# Designing an Antibody Fv Against a Bacteroidota ATPase

The target is an ATPase from Bacteroidota, possibly a single domain of it: MKFNFKKVTTLAIALFAISSIKAQSAEITDSVLVNGNCGMCKSAIEKSAKEAGASYASWDKKTKVLNLKFDPATTSQEQIEKKVAARGYDTQNFKATDEAYEKLSACCHYDRKSTIFEKQ

Starting Fv, with VH and VL each numbered sequentially: VH: QVQLVQSGAEVKKPGASVKVSCKASGYTFTEYPMHWVRQAPGQRLEWMGDISPSNGGTGYNQKFKGRVTITRDTSASTAYMELSSLRSEDTAVYYCARWDDTYFDSWGQGTLVTVSS VL: DIVMTQSPLSLPVTPGEPASISCRSRQSLLLSDGDSLLAWYLQKPGQSPQLLIYKASNRFSGVPDRFSGSGSGTDFTLKISRVEAEDVGVYYCFQSYDPPPTFGGGTKLEIK

Structure prediction before any mutation:
């Protein structure tokens, strides 16, 4: 019996295509409220989110919304929020320690009694 | 026109305290954070801390933890910086500076504090 | 704290010639909107600092157009297209990306 070269080539192409499709579907888009005031808050919040594994992080100082993209196999909204809170910024589900908050500059001393999280 | 006018030069002995004032005019004092930055002779500018004049909230550089206190009097449109337990290394020009989102847009004239025995 | 490193430390320049000052940040200063939180200040002899450039490339109000800033992330440059005698002083880069805000070591521009 001779092996059919066309059949082997077709199988290899299909395997590569399957692998490519699977890799592209891994990231999810998410958002969470994060308190803060200014452009320096924006940089600290976004940096912390990326250090926690977000591939995209954009915080809007007017809406307080942190927009995220991440691979749920490598990180989570919870891990990202905890990292942001550890830097001093209260998030929707995790509060910064008083020590971390107090280390922020005054422009980043957002109102911790704010009701932005009560929208939920 | 924004102006920040600081109190005059001071000479202090080691272990004393100094309180520098910064009177703001030409804008609504409560709308902009006020920062304090010092410059020792021949050295770079060094951020000390800041205050939100509307609520009195402060932030400090950990280098100065426990020695620096920043306050304000909103009725006088004036911020204050007090540095305690002075050392000869604290000899510097002390500046107040108005913060606008990501930068200082106006500076006081500076206050020379000399610490010598 | 983000370390800011400037070069050169001293820059003698002939009047009318260009000048270029470098600033490096140990960490990226880049925001999601493409802005970098890097400012340039000039401290003229005996004066308070004054803002020249914010967000790496924007001239502050009243700053002459011979001053320009460039760079993004970690590497930044301040250029003066034609140095004038009034440009003498110490130039500082400044980051407001991560508290505490920090300054570079300074570059002393002098006329030779």
């Amino acid at each position: 019996m001779k092996f059919n070269f066309k059949k082997v080539t077709t199988l290899a192409i299909a395997l590569f295509a399957i692998s490519s499709i699977k890799a592209q579907s891994a990231e999810i888009t998410d958002s969470v409220l994060v308190n803060g005031n200014c452009g320096m808050c924006k940089s600290a919040i976004e940096k912390s989110a990326k250090e926690a594994g977000a591939s995209y992080a954009s915080w809007d100082k007017k809406t307080k919304v942190l927009n995220l993209k991440f691979d749920p196999a490598t990180t989570s909204q919870e891990q990202i929020e905890k990292k942001v809170a550890a830097r001093g910024y209260d998030t929707q589900n995790f509060k910064a320690t008083d020590e971390a908050y107090e280390k922020l500059s005054a422009c980043c001393h957002y109102d911790r009694k704010s009701t932005i999280f009560e929208k939920q | 026109q924004v102006q920040l006018v600081q109190s005059g030069a001071e000479v202090k002995k080691p272990g004393a305290s100094v309180k520098v004032s910064c009177k703001a005019s030409g804008y609504t004092f409560t709308e902009y954070p006020m920062h304090w930055v010092r410059q020792a002779p021949g050295q770079r500018l060094e951020w000390m801390g800041d205050i939100s004049p509307s609520n009195g909230g402060t932030g400090y550089n950990q280098k100065f933890k426990g020695r620096v206190t920043i306050t304000r009097d909103t009725s006088a449109s004036t911020a204050y910086m007090e540095l305690s337990s002075l050392r000869s290394e604290d000899t510097a020009v002390y500046y107040c500076a108005r913060w606008d989102d990501t930068y200082f847009d106006s500076w006081g004239q500076g206050t020379l504090v000399t610490v010598s025995s | 704290d983000i370390v800011m490193t400037q070069s050169p430390l001293s820059l003698p320049v002939t009047p009318g010639e260009p000048a270029s000052i470098s600033c490096r940040s140990r960490q990226s200063l880049l925001l999601s909107d493409g802005d970098s939180l890097l400012a340039w200040y000039l401290q003229k002899p005996g004066q308070s600092p004054q803002l020249l450039i914010y967000k790496a490339s924007n001239r502050f109000s009243g700053v002459p157009d011979r001053f320009s800033g460039s760079g993004s992330g970690t590497d930044f440059t301040l250029k003066i297209s034609r140095v004038e005698a009034e440009d003498v002083g110490v130039y500082y880069c400044f980051q407001s990306y991560d508290p505490p805000p920090t300054f570079g070591g300074g570059t002393k521009l002098e006329i030779k």

All structures and binding effects here are model predictions, not experimental findings.

## 1. VH Ile51→Trp and VL Asp33→Trp

VH Ile51→Trp and VL Asp33→Trp, placed together in the starting design, shift predicted binding very unfavorably. Originally, Ile51 in CDR-H2 only grazes target Ala106, and Asp33 in CDR-L1 grazes target Lys42. The mutant cannot be placed reliably on the target. Two bulky indoles may be too much, but neither can be blamed individually. The starting design remains the reference.

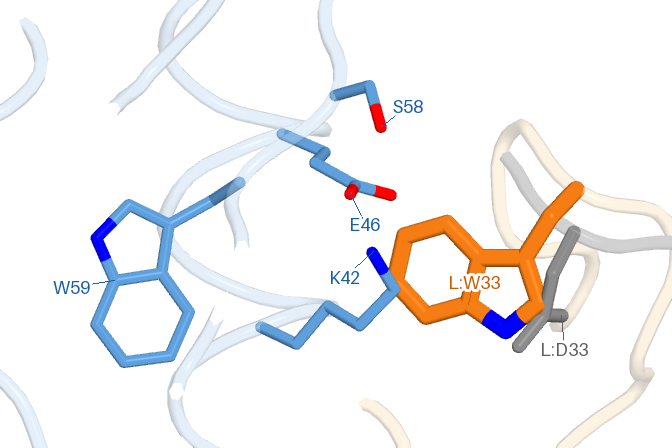
VL Asp33→Trp, overlaid on the earlier pose near target Lys42, Glu46, Ser58 and Trp59, with the old side chain gray, the new one orange and target residues blue. Each close-up shows one of several predicted models, with close polar atoms joined by dashes; the text goes by what most predictions agree on, which may be fewer bonds.

## 2. VL Leu31→Thr

Predicted binding after VL Leu31→Thr is about the same. The CDR-L1 leucine rests against target Lys42 and Ser43, whereas the shorter threonine only brushes these and Glu46. Meanwhile, VL Asp33 gains a salt bridge to target Lys42, which may offset the lost packing. The reference is unchanged.

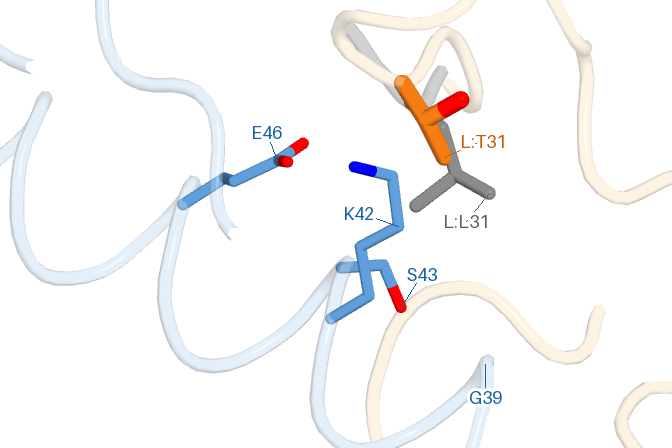
VL Leu31→Thr beside target Gly39, Lys42, Ser43 and Glu46.

## 3. VH Asp50→Glu

Basically, VH Asp50→Glu pushes predicted binding upward. Both acids at this CDR-H2 position lie against target Ser105 and Ala106 and hydrogen-bond to the Ala106 backbone, so the contacts alone do not explain the gain. Glutamate's extra methylene may let it make the same bond with less strain. This mutant becomes the reference.

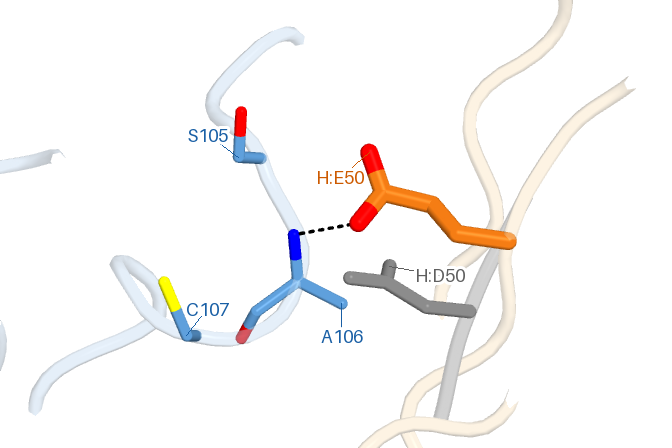
VH Asp50→Glu beside target Ser105, Ala106 and Cys107.

## 4. VH Gly57→Phe

With VH Gly57→Phe, predicted affinity is greatly improved. Glycine in CDR-H2 hardly reaches target His109, but phenylalanine packs against Tyr101, Glu102 and His109. Elsewhere, VL Asp98 picks up a salt bridge to target Arg87. The ring probably supplies most of the benefit by covering surface, including two aromatic side chains, that glycine leaves unused. Phe57 is carried forward.

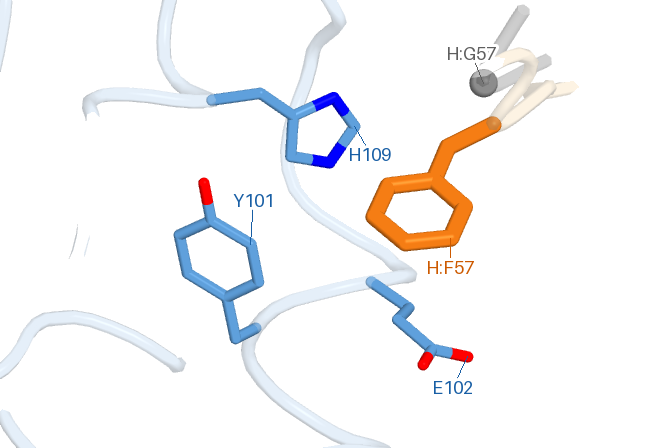
VH Gly57→Phe beside target Tyr101, Glu102 and His109.

## 5. VH Pro33→Val and VL Asp33→Tyr

With VH Pro33→Val and VL Asp33→Tyr, interaction with the target is expected to be strongly disfavored. In the reference, the CDR-H1 proline sits against target Ala106 and Cys107, and the aspartate against target Lys42. No trustworthy bound arrangement emerges for the mutant. Losing proline's rigidity could matter, as could trading an acid beside a lysine for a large ring. Neither substitution is kept.

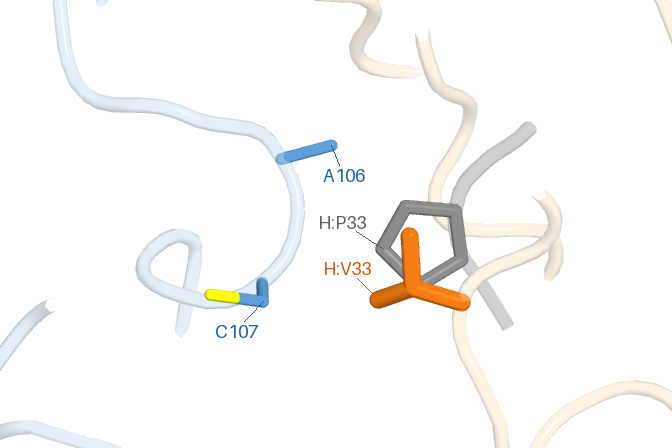
VH Pro33→Val beside target Ala106 and Cys107.

## 6. VL Leu31→Val and VL Pro99→Trp

The mutant combining VL Leu31→Val and VL Pro99→Trp shows a gain in predicted affinity. Valine preserves leucine's packing against target Lys42 and Ser43. In CDR-L3, tryptophan keeps proline's contact with target Met40 and extends to Ser105, although VL Asp98 loses its bridge to target Arg87. A broad indole suits a methionine neighbor, but the gain can be credited only to the pair. Both substitutions enter the reference.

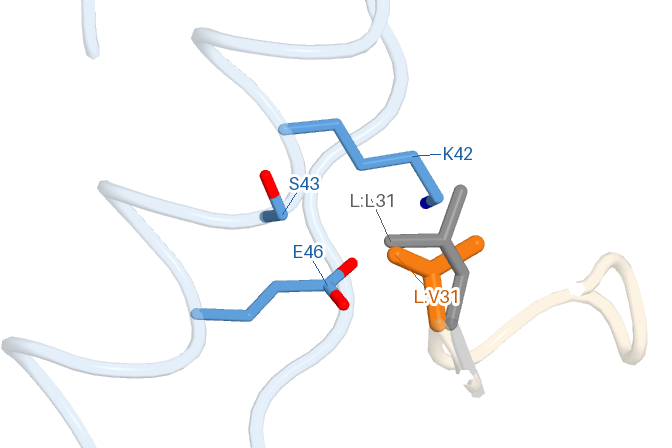
VL Leu31→Val beside target Lys42, Ser43 and Glu46.

## 7. VH Glu50→Asp

VH Glu50→Asp, introduced into the reference, shifts computed binding very unfavorably. Aspartate still touches target Ser105 and Ala106 and bonds to the Ala106 backbone, but its surroundings change. VH Pro33 loses target Ala106, VH Phe57 loses Glu102, and VH Trp99 loses Cys107.

VL Trp99 gains packing against target Cys107 and a hydrogen bond to Ser105, and the bridge from VL Asp98 to target Arg87 returns, evidently without compensating. Together with mutant 3, this suggests that the longer acid lets VH seat better. Glu50 stays.

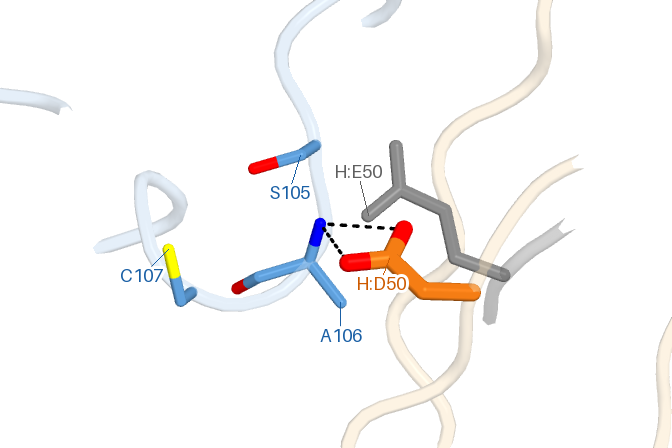
VH Glu50→Asp beside target Ser105, Ala106 and Cys107.

## 8. VL Ser32→Arg and VL Asp98→Lys

Predicted binding after VL Ser32→Arg and VL Asp98→Lys is much weaker. Ser32 in CDR-L1 hydrogen-bonds to target Lys42, Glu46 and Ser58, packs against Ser58, and bonds to Glu46 through its backbone too. Asp98 in CDR-L3 forms a salt bridge with target Lys47.

The mutant's position on the target is uncertain. Both substitutions bring positive charge toward lysines, and arginine may also crowd the serine's site, but their effects cannot be separated. The reference stands.

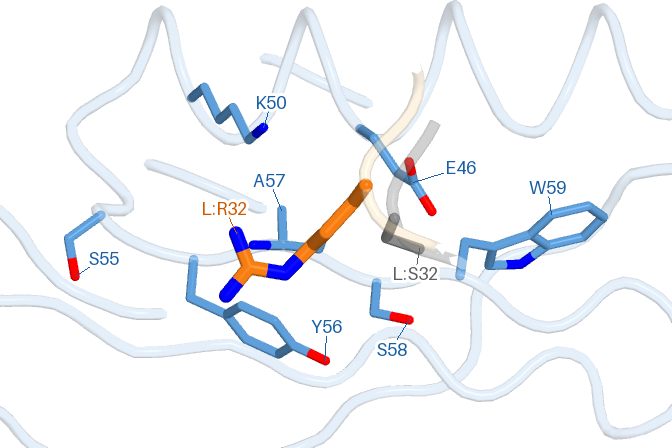
VL Ser32→Arg, overlaid on the earlier pose near target Glu46, Lys50 and Ser55 through Trp59.

## 9. VL Ser32→Tyr

VL Ser32→Tyr pushes predicted binding sharply downward. Serine's hydrogen bonds to target Lys42, Glu46 and Ser58 give way to a complex that cannot be modelled with confidence. Tyrosine also has a hydroxyl, but holds it beyond a large ring, probably too far out for the same partners. Ser32 is retained.

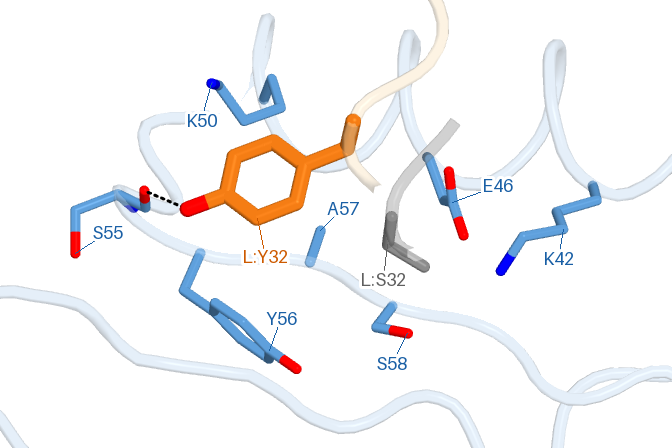
VL Ser32→Tyr near target Lys42, Glu46, Lys50 and Ser55 through Ser58.

## 10. VL Ser96→Gly

With VL Ser96→Gly, predicted affinity is roughly maintained. The CDR-L3 serine lies against target Met40, which glycine scarcely touches, and VL Asp98 loses its salt bridge to target Lys47. Neither contact appears essential, perhaps because both VH Trp99 and VL Trp99 also cover Met40. The reference keeps serine.

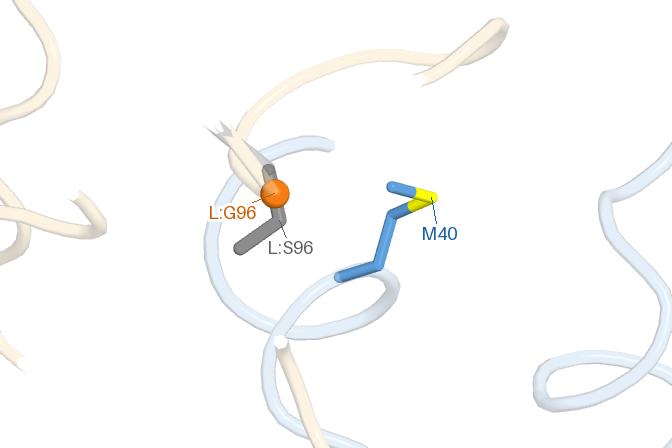
VL Ser96→Gly beside target Met40.

## 11. VH Ser52→Glu

In the VH Ser52→Glu mutant, interaction with the target is expected to be heavily disfavored. The CDR-H2 serine packs against target Ala106 and His109, while glutamate keeps only Ala106. VH Pro33 also loses target Ala106, VH Phe57 loses Glu102, and VH Trp99 loses Cys107, as in mutant 7. A longer, charged side chain plausibly disturbs the fit of this whole patch. The substitution is dropped.

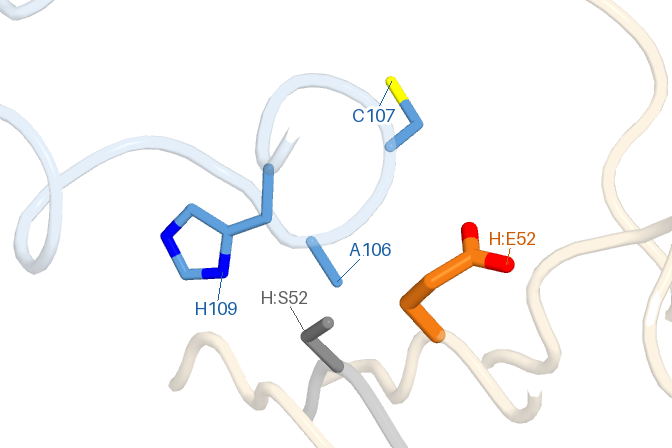
VH Ser52→Glu beside target Ala106, Cys107 and His109.

## 12. VL Ser32→Gln

VL Ser32→Gln brings a loss in predicted affinity. Glutamine retains the backbone bond to target Glu46 but gives up serine's side-chain bonds to Lys42, Glu46 and Ser58. Instead, it bonds to target Lys50 and lies along Tyr56, Ala57 and Ser58, while VL Asp33 gains a salt bridge to target Lys42. These new contacts apparently cannot replace the compact network. With the arginine and tyrosine mutants, this points to a site sized for serine, which stays.

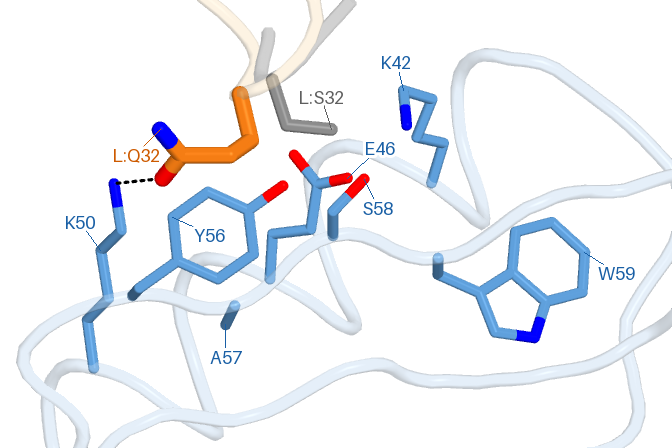
VL Ser32→Gln near target Lys42, Glu46, Lys50 and Tyr56 through Trp59.

## 13. VH Pro33→Ile

VH Pro33→Ile, placed in the reference, shifts predicted binding unfavorably. Isoleucine touches target Ala106 and Cys107 just as proline does, yet VH Phe57 loses target Tyr101 and VH Trp99 loses Cys107. A branched side chain may displace neighbors that the compact ring accommodates, a reading also compatible with the valine in mutant 5. Proline remains.

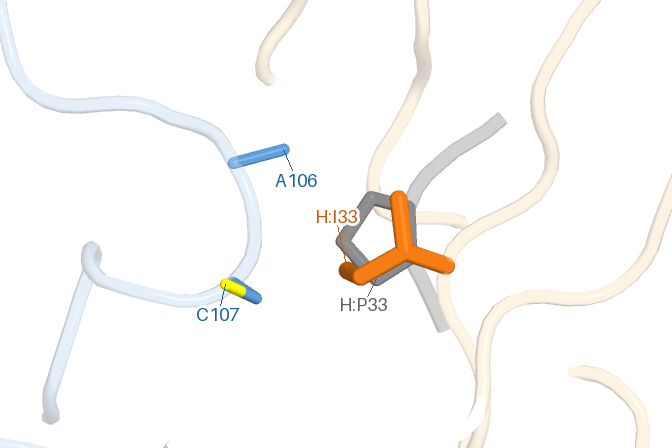
VH Pro33→Ile beside target Ala106 and Cys107.

## 14. VH Ser52→Gly

Predicted binding after VH Ser52→Gly is weaker. Serine's packing against target Ala106 and His109 shrinks to a glancing contact with Ala106, and VH Phe57 loses target Tyr101. Since glutamate also fares poorly here, the position seems to need a small side chain that fills the space without crowding it. The reference is unchanged.

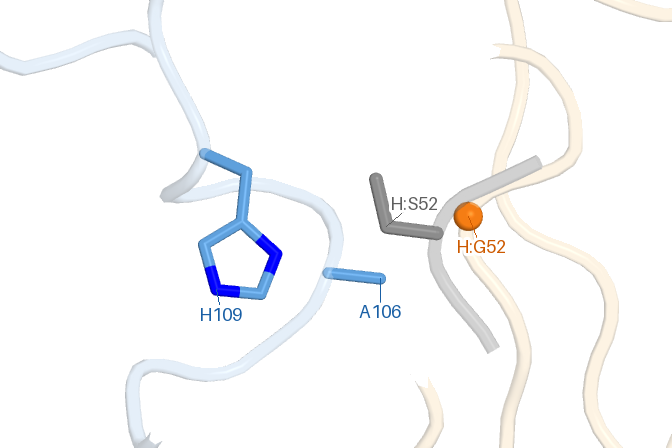
VH Ser52→Gly beside target Ala106 and His109.

## The best design and what the target wants

The best design is mutant 6, which carries VH Asp50→Glu, VH Gly57→Phe, VL Leu31→Val and VL Pro99→Trp. It is predicted to bind far better than the starting Fv, with a confidently modelled interface.

Final sequence: VH: QVQLVQSGAEVKKPGASVKVSCKASGYTFTEYPMHWVRQAPGQRLEWMGEISPSNGFTGYNQKFKGRVTITRDTSASTAYMELSSLRSEDTAVYYCARWDDTYFDSWGQGTLVTVSS VL: DIVMTQSPLSLPVTPGEPASISCRSRQSLLVSDGDSLLAWYLQKPGQSPQLLIYKASNRFSGVPDRFSGSGSGTDFTLKISRVEAEDVGVYYCFQSYDWPPTFGGGTKLEIK

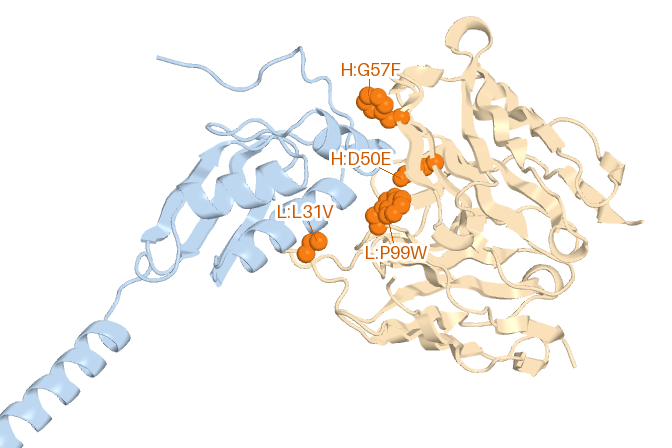
The final complex, with the target pale blue, the binder pale orange and side chains that differ from the start as orange spheres.

Along target Tyr101 to His109, the predictions favor an aromatic ring at VH 57, glutamate rather than aspartate at VH 50, and the compact VH Pro33 and Ser52. Around target Met40, they favor VL Trp99, tested only together with VL Val31. VH Trp99, Asp101 and Thr102 and VL Tyr97 also contact the target but remain untested.

At target Lys42, Glu46 and Ser58, the predictions favor a small hydrogen-bonding side chain, VL Ser32. VL 31 and 96 tolerate the smaller residues tried. The models argue against enlarging VL 32, replacing VH Pro33 with a branched residue, and either lengthening or removing the side chain at VH 52. Aromatics at VL 33 and lysine at VL 98 also warrant caution, though that evidence comes only from double mutants.